**Supplementary Note: Sequential mutation of a nanobody against the UPF0102 protein BFN03_05655**

The most distinctive residue of this site is an arginine on a target helix, whose positive charge is paired with an aspartate of the starting binder. Around it lie further arginines, a greasy patch of leucine and valine, and a loop carrying histidine and tryptophan. The target is the UPF0102 protein BFN03_05655 from *Rhodococcus*, and the binder is a nanobody.

Target sequence: MAARYLTEAGMEIIDRNWRSRYGEVDLIAVEGDWLVFIEVKTRRGLRFGTPAEAVTFSKQRRIRLLAVEWLRDCGRHWSRVRFDVVAIVVGHGPRPQIEHVRDAF

Starting binder sequence: QVQLQESGGGLVQAGGSLRLSCTTSGLTFSRYVLSWFRQAPGEEREFVGAIYVLVRVPDYADSVKGRFTISRDNAKNTFYLQMNSLKTEDTAVYYCAAQPLSIPLGAEDGIYWGQGTQVTVSS

Structure prediction before any mutation:
Amino acid sequence: MAARYLTEAGMEIIDRNWRSRYGEVDLIAVEGDWLVFIEVKTRRGLRFGTPAEAVTFSKQRRIRLLAVEWLRDCGRHWSRVRFDVVAIVVGHGPRPQIEHVRDAF
Amino acid sequence: QVQLQESGGGLVQAGGSLRLSCTTSGLTFSRYVLSWFRQAPGEEREFVGAIYVLVRVPDYADSVKGRFTISRDNAKNTFYLQMNSLKTEDTAVYYCAAQPLSIPLGAEDGIYWGQGTQVTVSS
């Protein structure tokens, strides 16, 4: 669902649900020269706050450490790394709302 | 051409604080893991902590978590080890190091080392 949205937006998904001792990264993608690590959040209805507020400082740190481990495994040099959030809001309407926050943390 | 030089070592009482500096040349920080190691007399060199510049996250050995902090100043080509709540077992020669991100942390080949600075913690 989020992967299709991002692919249709022109991003190339290169890994999913990648795991290490620090946990799991939901999606890893390429956008231009950027390597992008993506946290996907699903919410029912709109809650107080923005999608970026849903990722705690502790979780941000874990995602950054997961990124280090992924970078060691990939065998390719990257000079630009970014961390995004994709929020999927399922409300009363017939369509889920998707919000993509680039460089969320 | 890569050069690293530590400074800021010295004698400090237990419970005290000290800040070490590592001045670098010939590095593009985003390509390297910047780290600190230490070696006590009669012991092997041990990992203290590192900062992964590309992803802006530090990591620390369990023995120093909560007491030591790594930071950097790009404008001065310098990164730091802030040591608080020092214990006598922190006495060691401290080395800064730089290693390409693609090499596993702790692998000794391909690491650029500083010359070391002595830290002595007295009780």
């Amino acid at each position: 669902m989020a992967a299709r949205y991002l692919t249709e937006a022109g991003m190339e998904i290169i890994d999913r649900n990648w795991r290490s001792r620090y946990g799991e990264v939901d999606l890893i993608a390429v956008e231009g020269d950027w390597l992008v690590f993506i946290e996907v959040k699903t919410r029912r209805g709109l809650r107080f706050g923005t999608p970026a507020e849903a990722v705690t400082f502790s979780k941000q740190r874990r995602i950054r450490l997961l990124a280090v481990e992924w970078l060691r495994d990939c065998g390719r040099h990257w000079s630009r790394v970014r961390f995004d959030v994709v929020a999927i809001v399922v409300g009363h309407g017939p369509r889920p709302q998707i919000e993509h926050v680039r460089d969320a943390f | 051409q890569v050069q690293l030089q530590e400074s800021g070592g010295g004698l400090v009482q237990a419970g005290g604080s000290l800040r070490l500096s590592c001045t670098t040349s010939g590095l593009t920080f985003s390509r390297y893991v910047l780290s600190w190691f230490r070696q006590a007399p009669g012991e092997e060199r041990e990992f203290v902590g590192a900062i992964y510049v590309l992803v802006r996250v530090p990591d620390y050995a369990d023995s120093v978590k909560g007491r030591f902090t790594i930071s950097r100043d790009n404008a001065k080509n310098t990164f730091y080890l802030q040591m608080n709540s020092l214990k006598t077992e922190d006495t060691a020669v401290y080395y800064c190091a730089a290693q390409p991100l693609s090499i596993p942390l702790g692998a000794e080949d391909g690491i650029y080392w500083g010359q070391g600075t002595q830290v002595t913690v007295s009780s």

Residues are numbered sequentially along each chain, not by an antibody scheme. The arginine is target R61, and its partner is binder D59 in CDR2. In the starting model, CDR2 supplied most of the interface: Y52, L54, V55 and V57 packed against the target, and V55 and P58 made backbone hydrogen bonds to R64 and R61. R31 in CDR1 and L101 in CDR3 added contacts to H77 and L71. All structures here, and every gain, loss or tie, were computed rather than measured. Each round made one mutation in the running best, which changed only when a variant was predicted to be better.

1. L54F. Were the binder to take on L54F, the predicted result would be a loss of binding. The running best stayed as it was. L54, in CDR2, packed on target S79 and V81. The model gave no dependable placement for F54, so its contacts could not be read. Phenylalanine is also greasy but larger, and the added bulk may have been poorly accommodated.

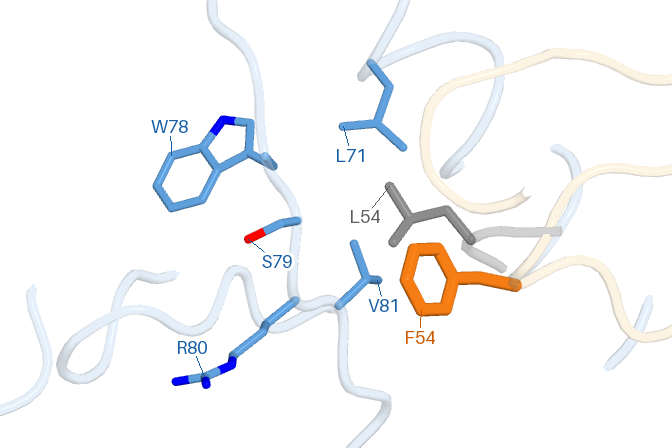
L54F, with the old side chain in gray, the new one in orange and target residues L71, W78, S79, R80 and V81 in blue; the variant is laid onto the earlier design's pose. In every panel, a dashed line is a polar contact in that particular model; the text follows the consensus of the predictions, so the two can differ.

2. E108R. The predicted outcome of E108R was no real change in binding to the target, and the mutation was not kept. Residue 108 is in CDR3. Neither the original glutamate nor the arginine held a steady contact with the target, so even a full reversal of charge probably had little to act on.

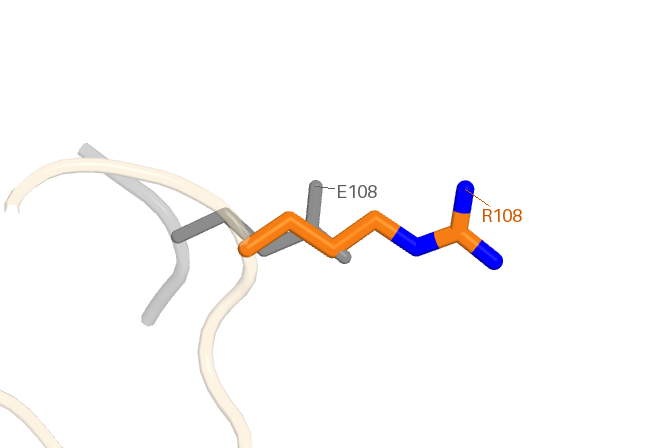
E108R in CDR3, where no target residue is close enough to be drawn.

3. L101A. Entry for the L101A variant of this binder. Predicted verdict: impaired binder. The running best kept its leucine. L101, in CDR3, packed on target L71, a contact between two greasy side chains. Alanine is much shorter and probably could not fill the same space, although the variant's own pose was too uncertain to confirm this.

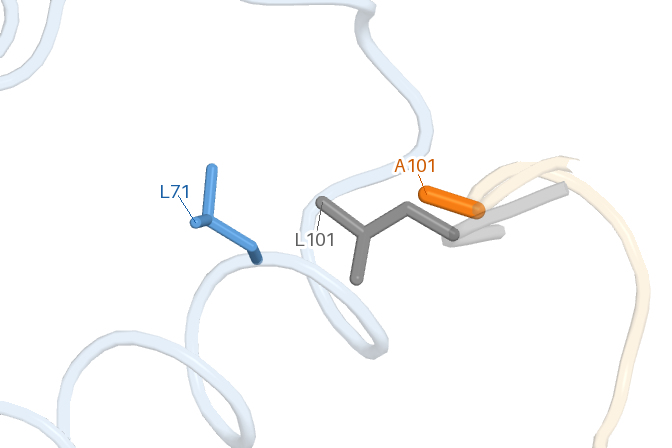
L101A beside target residue L71, with the variant laid onto the earlier design's pose.

4. R56Y. Once the R56Y variant was adopted, the binder was predicted to bind the target more loosely, so R56 was retained. This CDR2 arginine sat close to target R64, a pairing of like charges that tyrosine would remove. Relief of that repulsion might have been expected to help. The contacts do not explain why it did not, and no reliable pose was available for Y56.

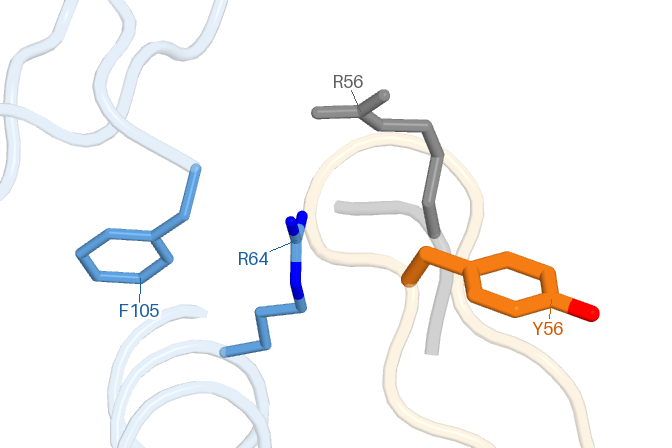
R56Y beside target residues R64 and F105, with the variant laid onto the earlier design's pose.

5. V57I. Incorporating V57I was predicted to reduce affinity, and the running best was unchanged. V57, in CDR2, packed on target R61, R64 and L65. Isoleucine has the same greasy character and is only slightly larger, so the space around this position may be tight. That remains tentative, because the contacts of I57 were not reliably modelled.

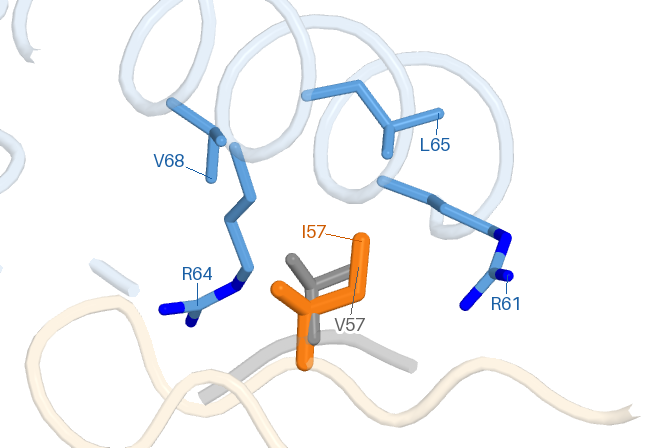
V57I beside target residues R61, R64, L65 and V68.

6. Y52G. Carrying Y52G, the binder was predicted to bind worse than the running best, which therefore kept its tyrosine. Y52, in CDR2, packed on target V68. Glycine has no side chain with which to replace that contact, and this is the likely reason for the loss. The model did not settle on a trustworthy pose for the variant.

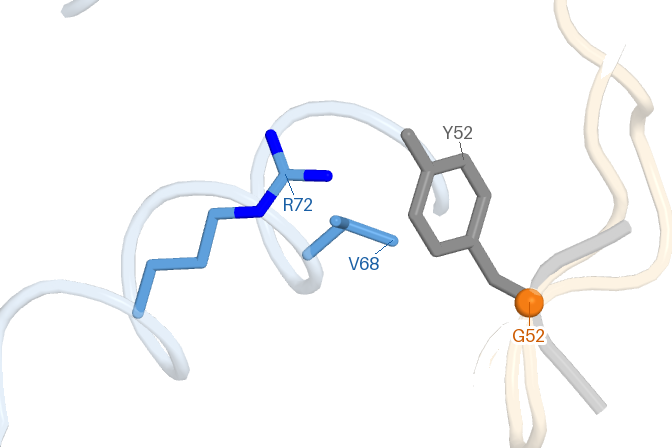
Y52G beside target residues V68 and R72, with the variant laid onto the earlier design's pose.

7. Y52I. Were the binder to take on Y52I, the predicted result would again be a loss of binding, and Y52 remained in place. Isoleucine could in principle offer V68 a greasy surface, but it lacks the aromatic ring and the hydroxyl of tyrosine. Greasiness alone was apparently not enough here. Once more, the variant's contacts were unresolved.

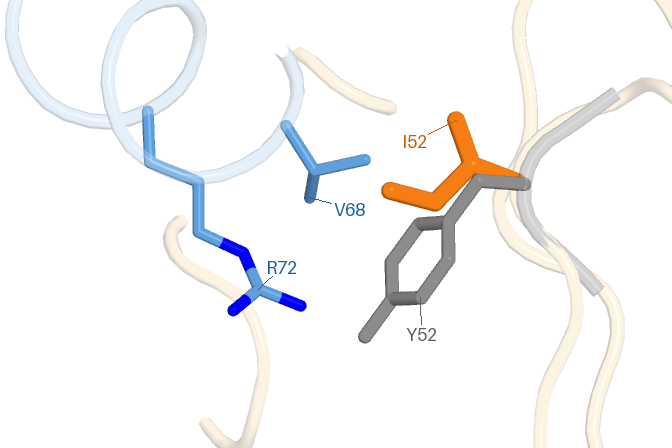
Y52I beside target residues V68 and R72, with the variant laid onto the earlier design's pose.

8. P58I. The predicted outcome of P58I was a gain in binding to the target, and the mutation was carried forward into a new running best. Residue 58, in CDR2, made a backbone hydrogen bond to target R61 both as proline and as isoleucine. The listed contacts therefore do not explain the gain.

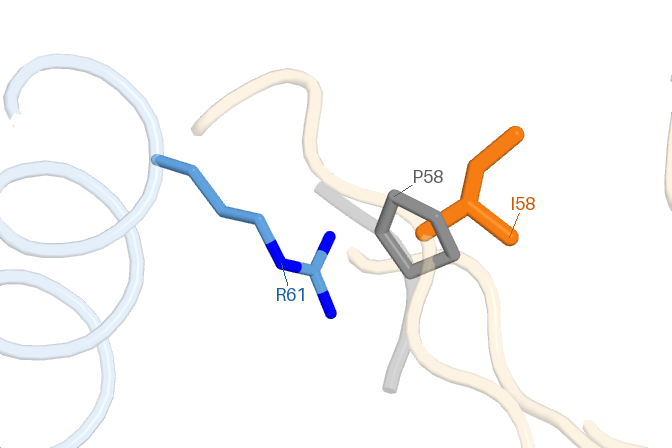
P58I beside target residue R61.

9. R31K. Entry for the R31K variant of this binder, now built on I58. Predicted verdict: equivalent binder. The mutation was not adopted. In this background R31, in CDR1, only grazed target H77, and K31 made no steady contact at all. Both side chains are long and positively charged, and so slight a contact was probably worth little.

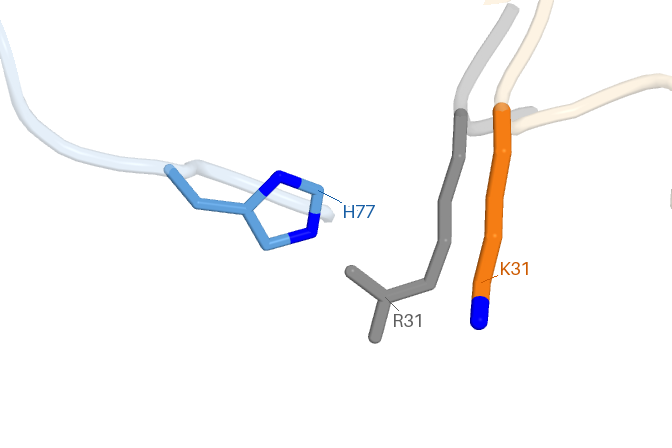
R31K beside target residue H77.

10. R31N. Once the R31N variant was adopted, the binder was predicted to bind the target more tightly, and N31 joined I58 in the running best. Where arginine had made only marginal contact with H77, asparagine both packed on that residue and formed a hydrogen bond with it. A short, uncharged polar side chain seems to suit this histidine better than a long charged one.

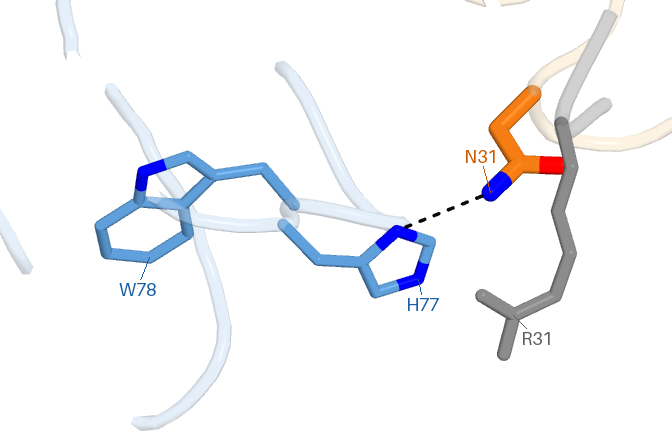
R31N beside target residues H77 and W78.

11. D59Y. Incorporating D59Y was predicted to reduce affinity by a large margin, and D59 was kept. The aspartate, in CDR2, formed a salt bridge with target R61. Tyrosine carries no negative charge and made only slight contact with that arginine. V55 gained packing on target V68, but this evidently did not make up for what was lost at position 59.

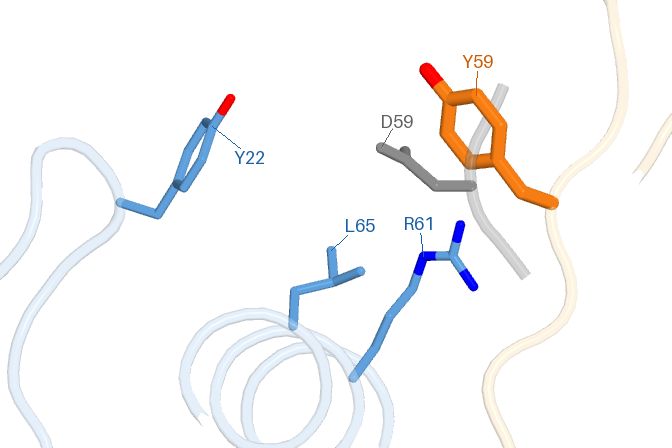
D59Y beside target residues Y22, R61 and L65.

12. I58P. Carrying I58P, the binder was predicted to bind worse than the running best, so isoleucine stayed. This mutation restored the starting residue, now in the presence of N31. The backbone hydrogen bond to target R61 was again present with either residue. The preference for isoleucine thus held in both backgrounds, still without an explanation in the contacts.

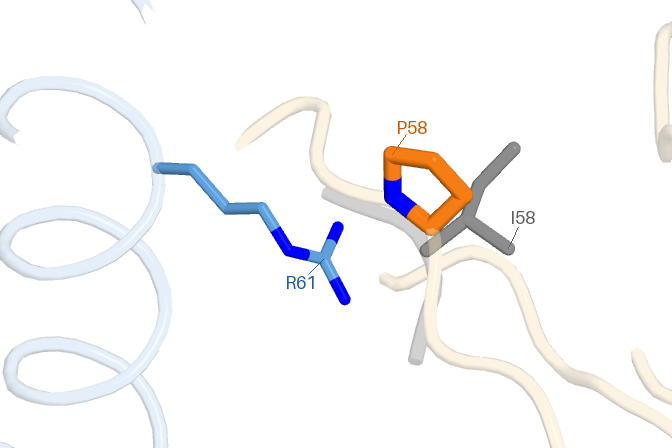
I58P beside target residue R61.

13. L54F. Were the binder to take on L54F in the improved background, the predicted result would be a large loss of binding. L54 was retained. This time the phenylalanine was placed, and it packed on target L71, W78, S79, R80 and V81, where leucine had touched only S79 and V81. More contacts did not mean better binding. The larger ring may have fitted at a cost that a list of contacts does not show.

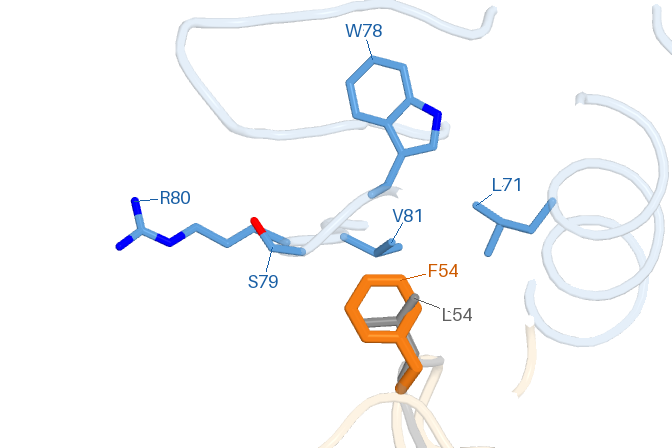
L54F beside target residues L71, W78, S79, R80 and V81.

14. D59L. The predicted outcome of D59L was no real change in binding to the target, and the running best kept its aspartate. Leucine gave up the salt bridge with R61 but packed on target L65. One contact seems to have offset the other. The salt bridge was therefore not indispensable, provided that the replacement found a good contact of its own, as the tyrosine of round 11 did not.

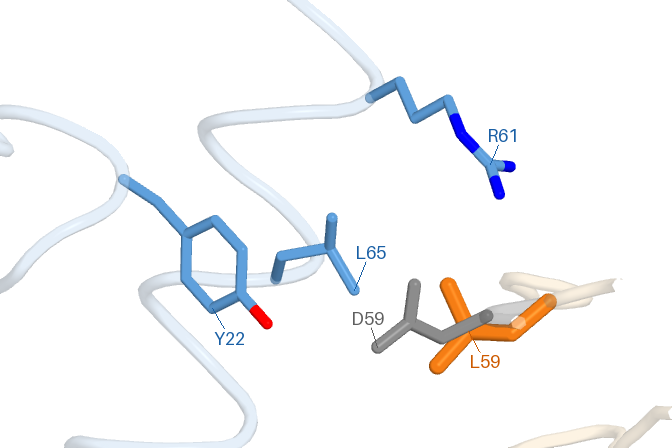
D59L beside target residues Y22, R61 and L65.

15. V57D. Entry for the V57D variant of this binder. Predicted verdict: severely impaired binder. Valine remained. In the running best, V57 packed on target R64 and L65. Aspartate might have been expected to welcome the nearby arginines, but it is a poor match for the greasy side of L65, which may have mattered more. No dependable pose was obtained.

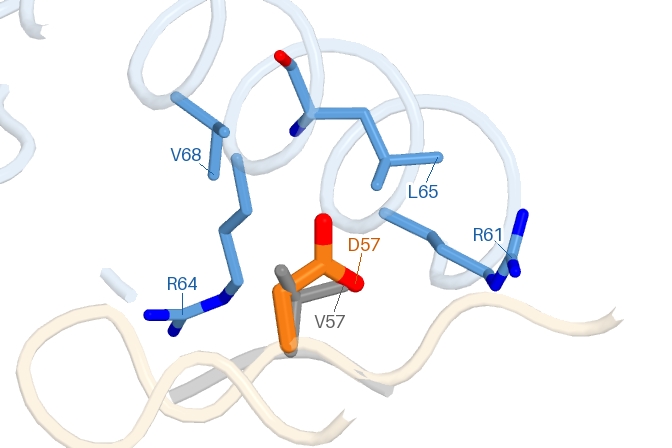
V57D beside target residues R61, R64, L65 and V68, with the variant laid onto the earlier design's pose.

16. V57E. Once the V57E variant was adopted, the binder was predicted to bind the target much more loosely, and it was set aside. E57 did form a salt bridge with target R61 and packed on R61 and R64, while V55 gained packing on V68. However, contact with L65 disappeared, as did the backbone hydrogen bond from I58 to R61. The new charge pair probably did not repay those losses.

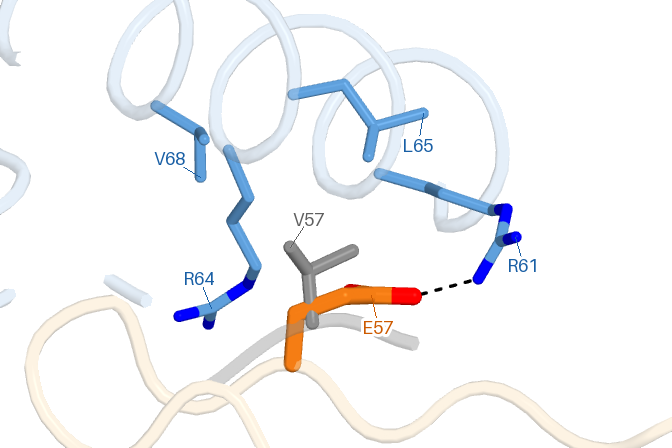
V57E beside target residues R61, R64, L65 and V68.

17. S102R. Incorporating S102R was predicted to reduce affinity, and the serine was kept. Residue 102, in CDR3, made only marginal contact with target R72 before and after the change. Arginine put a second positive charge near one already there, and mild repulsion is a plausible cause.

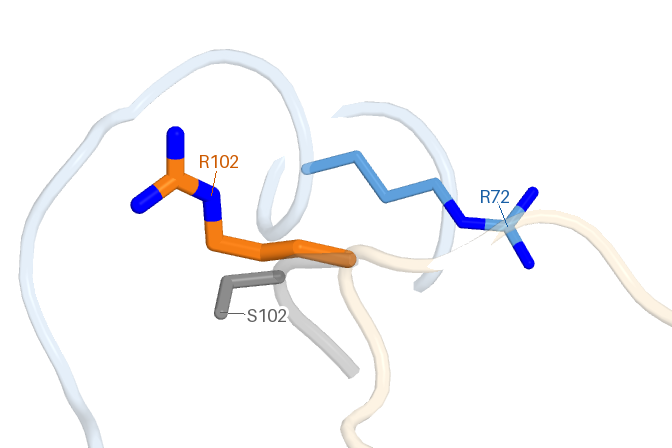
S102R beside target residue R72.

18. V33N. Carrying V33N, the binder was predicted to bind better than the running best, and N33 was carried forward with N31 and I58. Residue 33, in CDR1, had no steady target contact as either valine or asparagine. The changes lay elsewhere: Y52 gained a hydrogen bond to R72, V55 packed on V68, and the backbone hydrogen bond of L101 moved from R72 to H77 as its packing on L71 was lost. Any benefit was presumably indirect, and the contacts do not show how it arose.

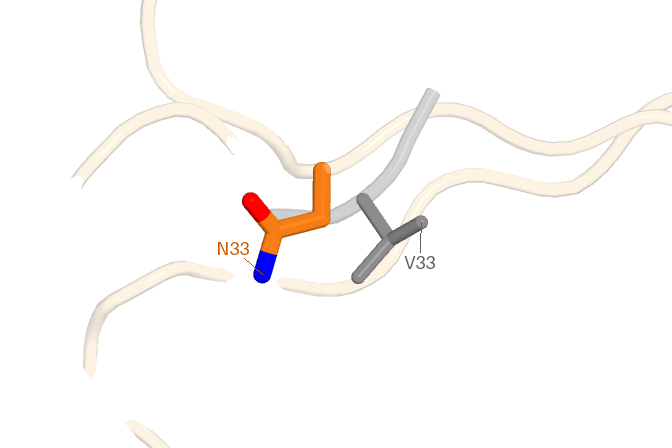
V33N in CDR1, where no target residue is close enough to be drawn.

19. P104D. Were the binder to take on P104D, the predicted result would be a large loss of binding, and the proline stayed. P104, in CDR3, packed on target G75 and R76. Aspartate barely reached either residue and formed no salt bridge with R76, while neighboring L105 lost its packing on V68. The loss of packing at both positions probably accounts for the result.

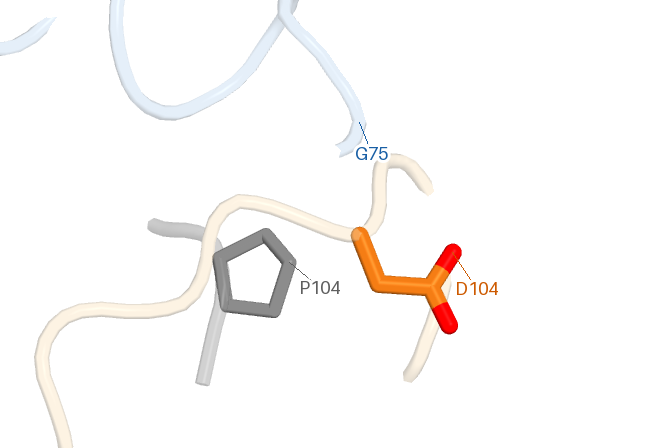
P104D beside target residue G75, with the old binder laid onto the new pose.

The overall best design was the one reached in round 18, with R31N, V33N and P58I. It was predicted to bind far better than the starting binder.

Final binder sequence: QVQLQESGGGLVQAGGSLRLSCTTSGLTFSNYNLSWFRQAPGEEREFVGAIYVLVRVIDYADSVKGRFTISRDNAKNTFYLQMNSLKTEDTAVYYCAAQPLSIPLGAEDGIYWGQGTQVTVSS

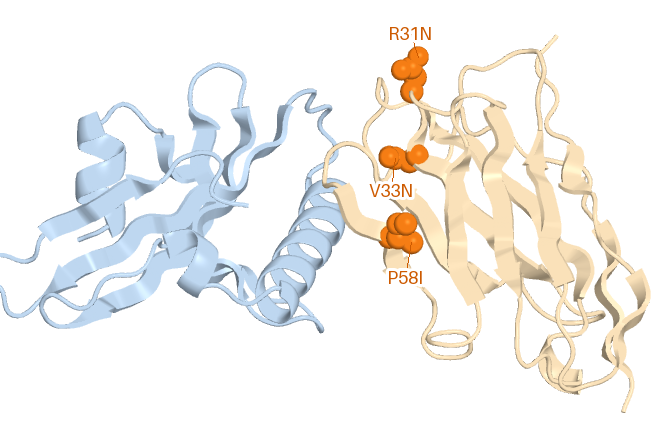
The whole final complex, with the target in pale blue, the binder in pale orange and the side chains that differ from the start as orange spheres.

**What this target wants from a binder**

The predictions favor a CDR2 that lays compact, greasy side chains between the target's arginines. Position 57 calls for valine: isoleucine, aspartate and glutamate all lost, even though glutamate paired with R61. Position 54 favors leucine over phenylalanine, and position 52 favors tyrosine over glycine or isoleucine. In the final model, Y52 packed on V68 and hydrogen bonded to R72. Position 59 should either pair with R61 through a negative charge or pack on L65; tyrosine did neither. Isoleucine is preferred to proline at 58, and arginine to tyrosine at 56, for reasons the contacts leave open.

In CDR1, a short polar asparagine at 31 suits H77, while the benefit of asparagine at 33 appears indirect. In CDR3, P104 should keep its packing on G75 and R76, with L105 resting on V68 and L71. Leucine was favored over alanine at 101, though this was tested only while that residue packed on L71. The predictions advise against extra positive charge beside R72, against giving up greasy packing for a new charge pair, and against judging a mutation by its number of contacts alone.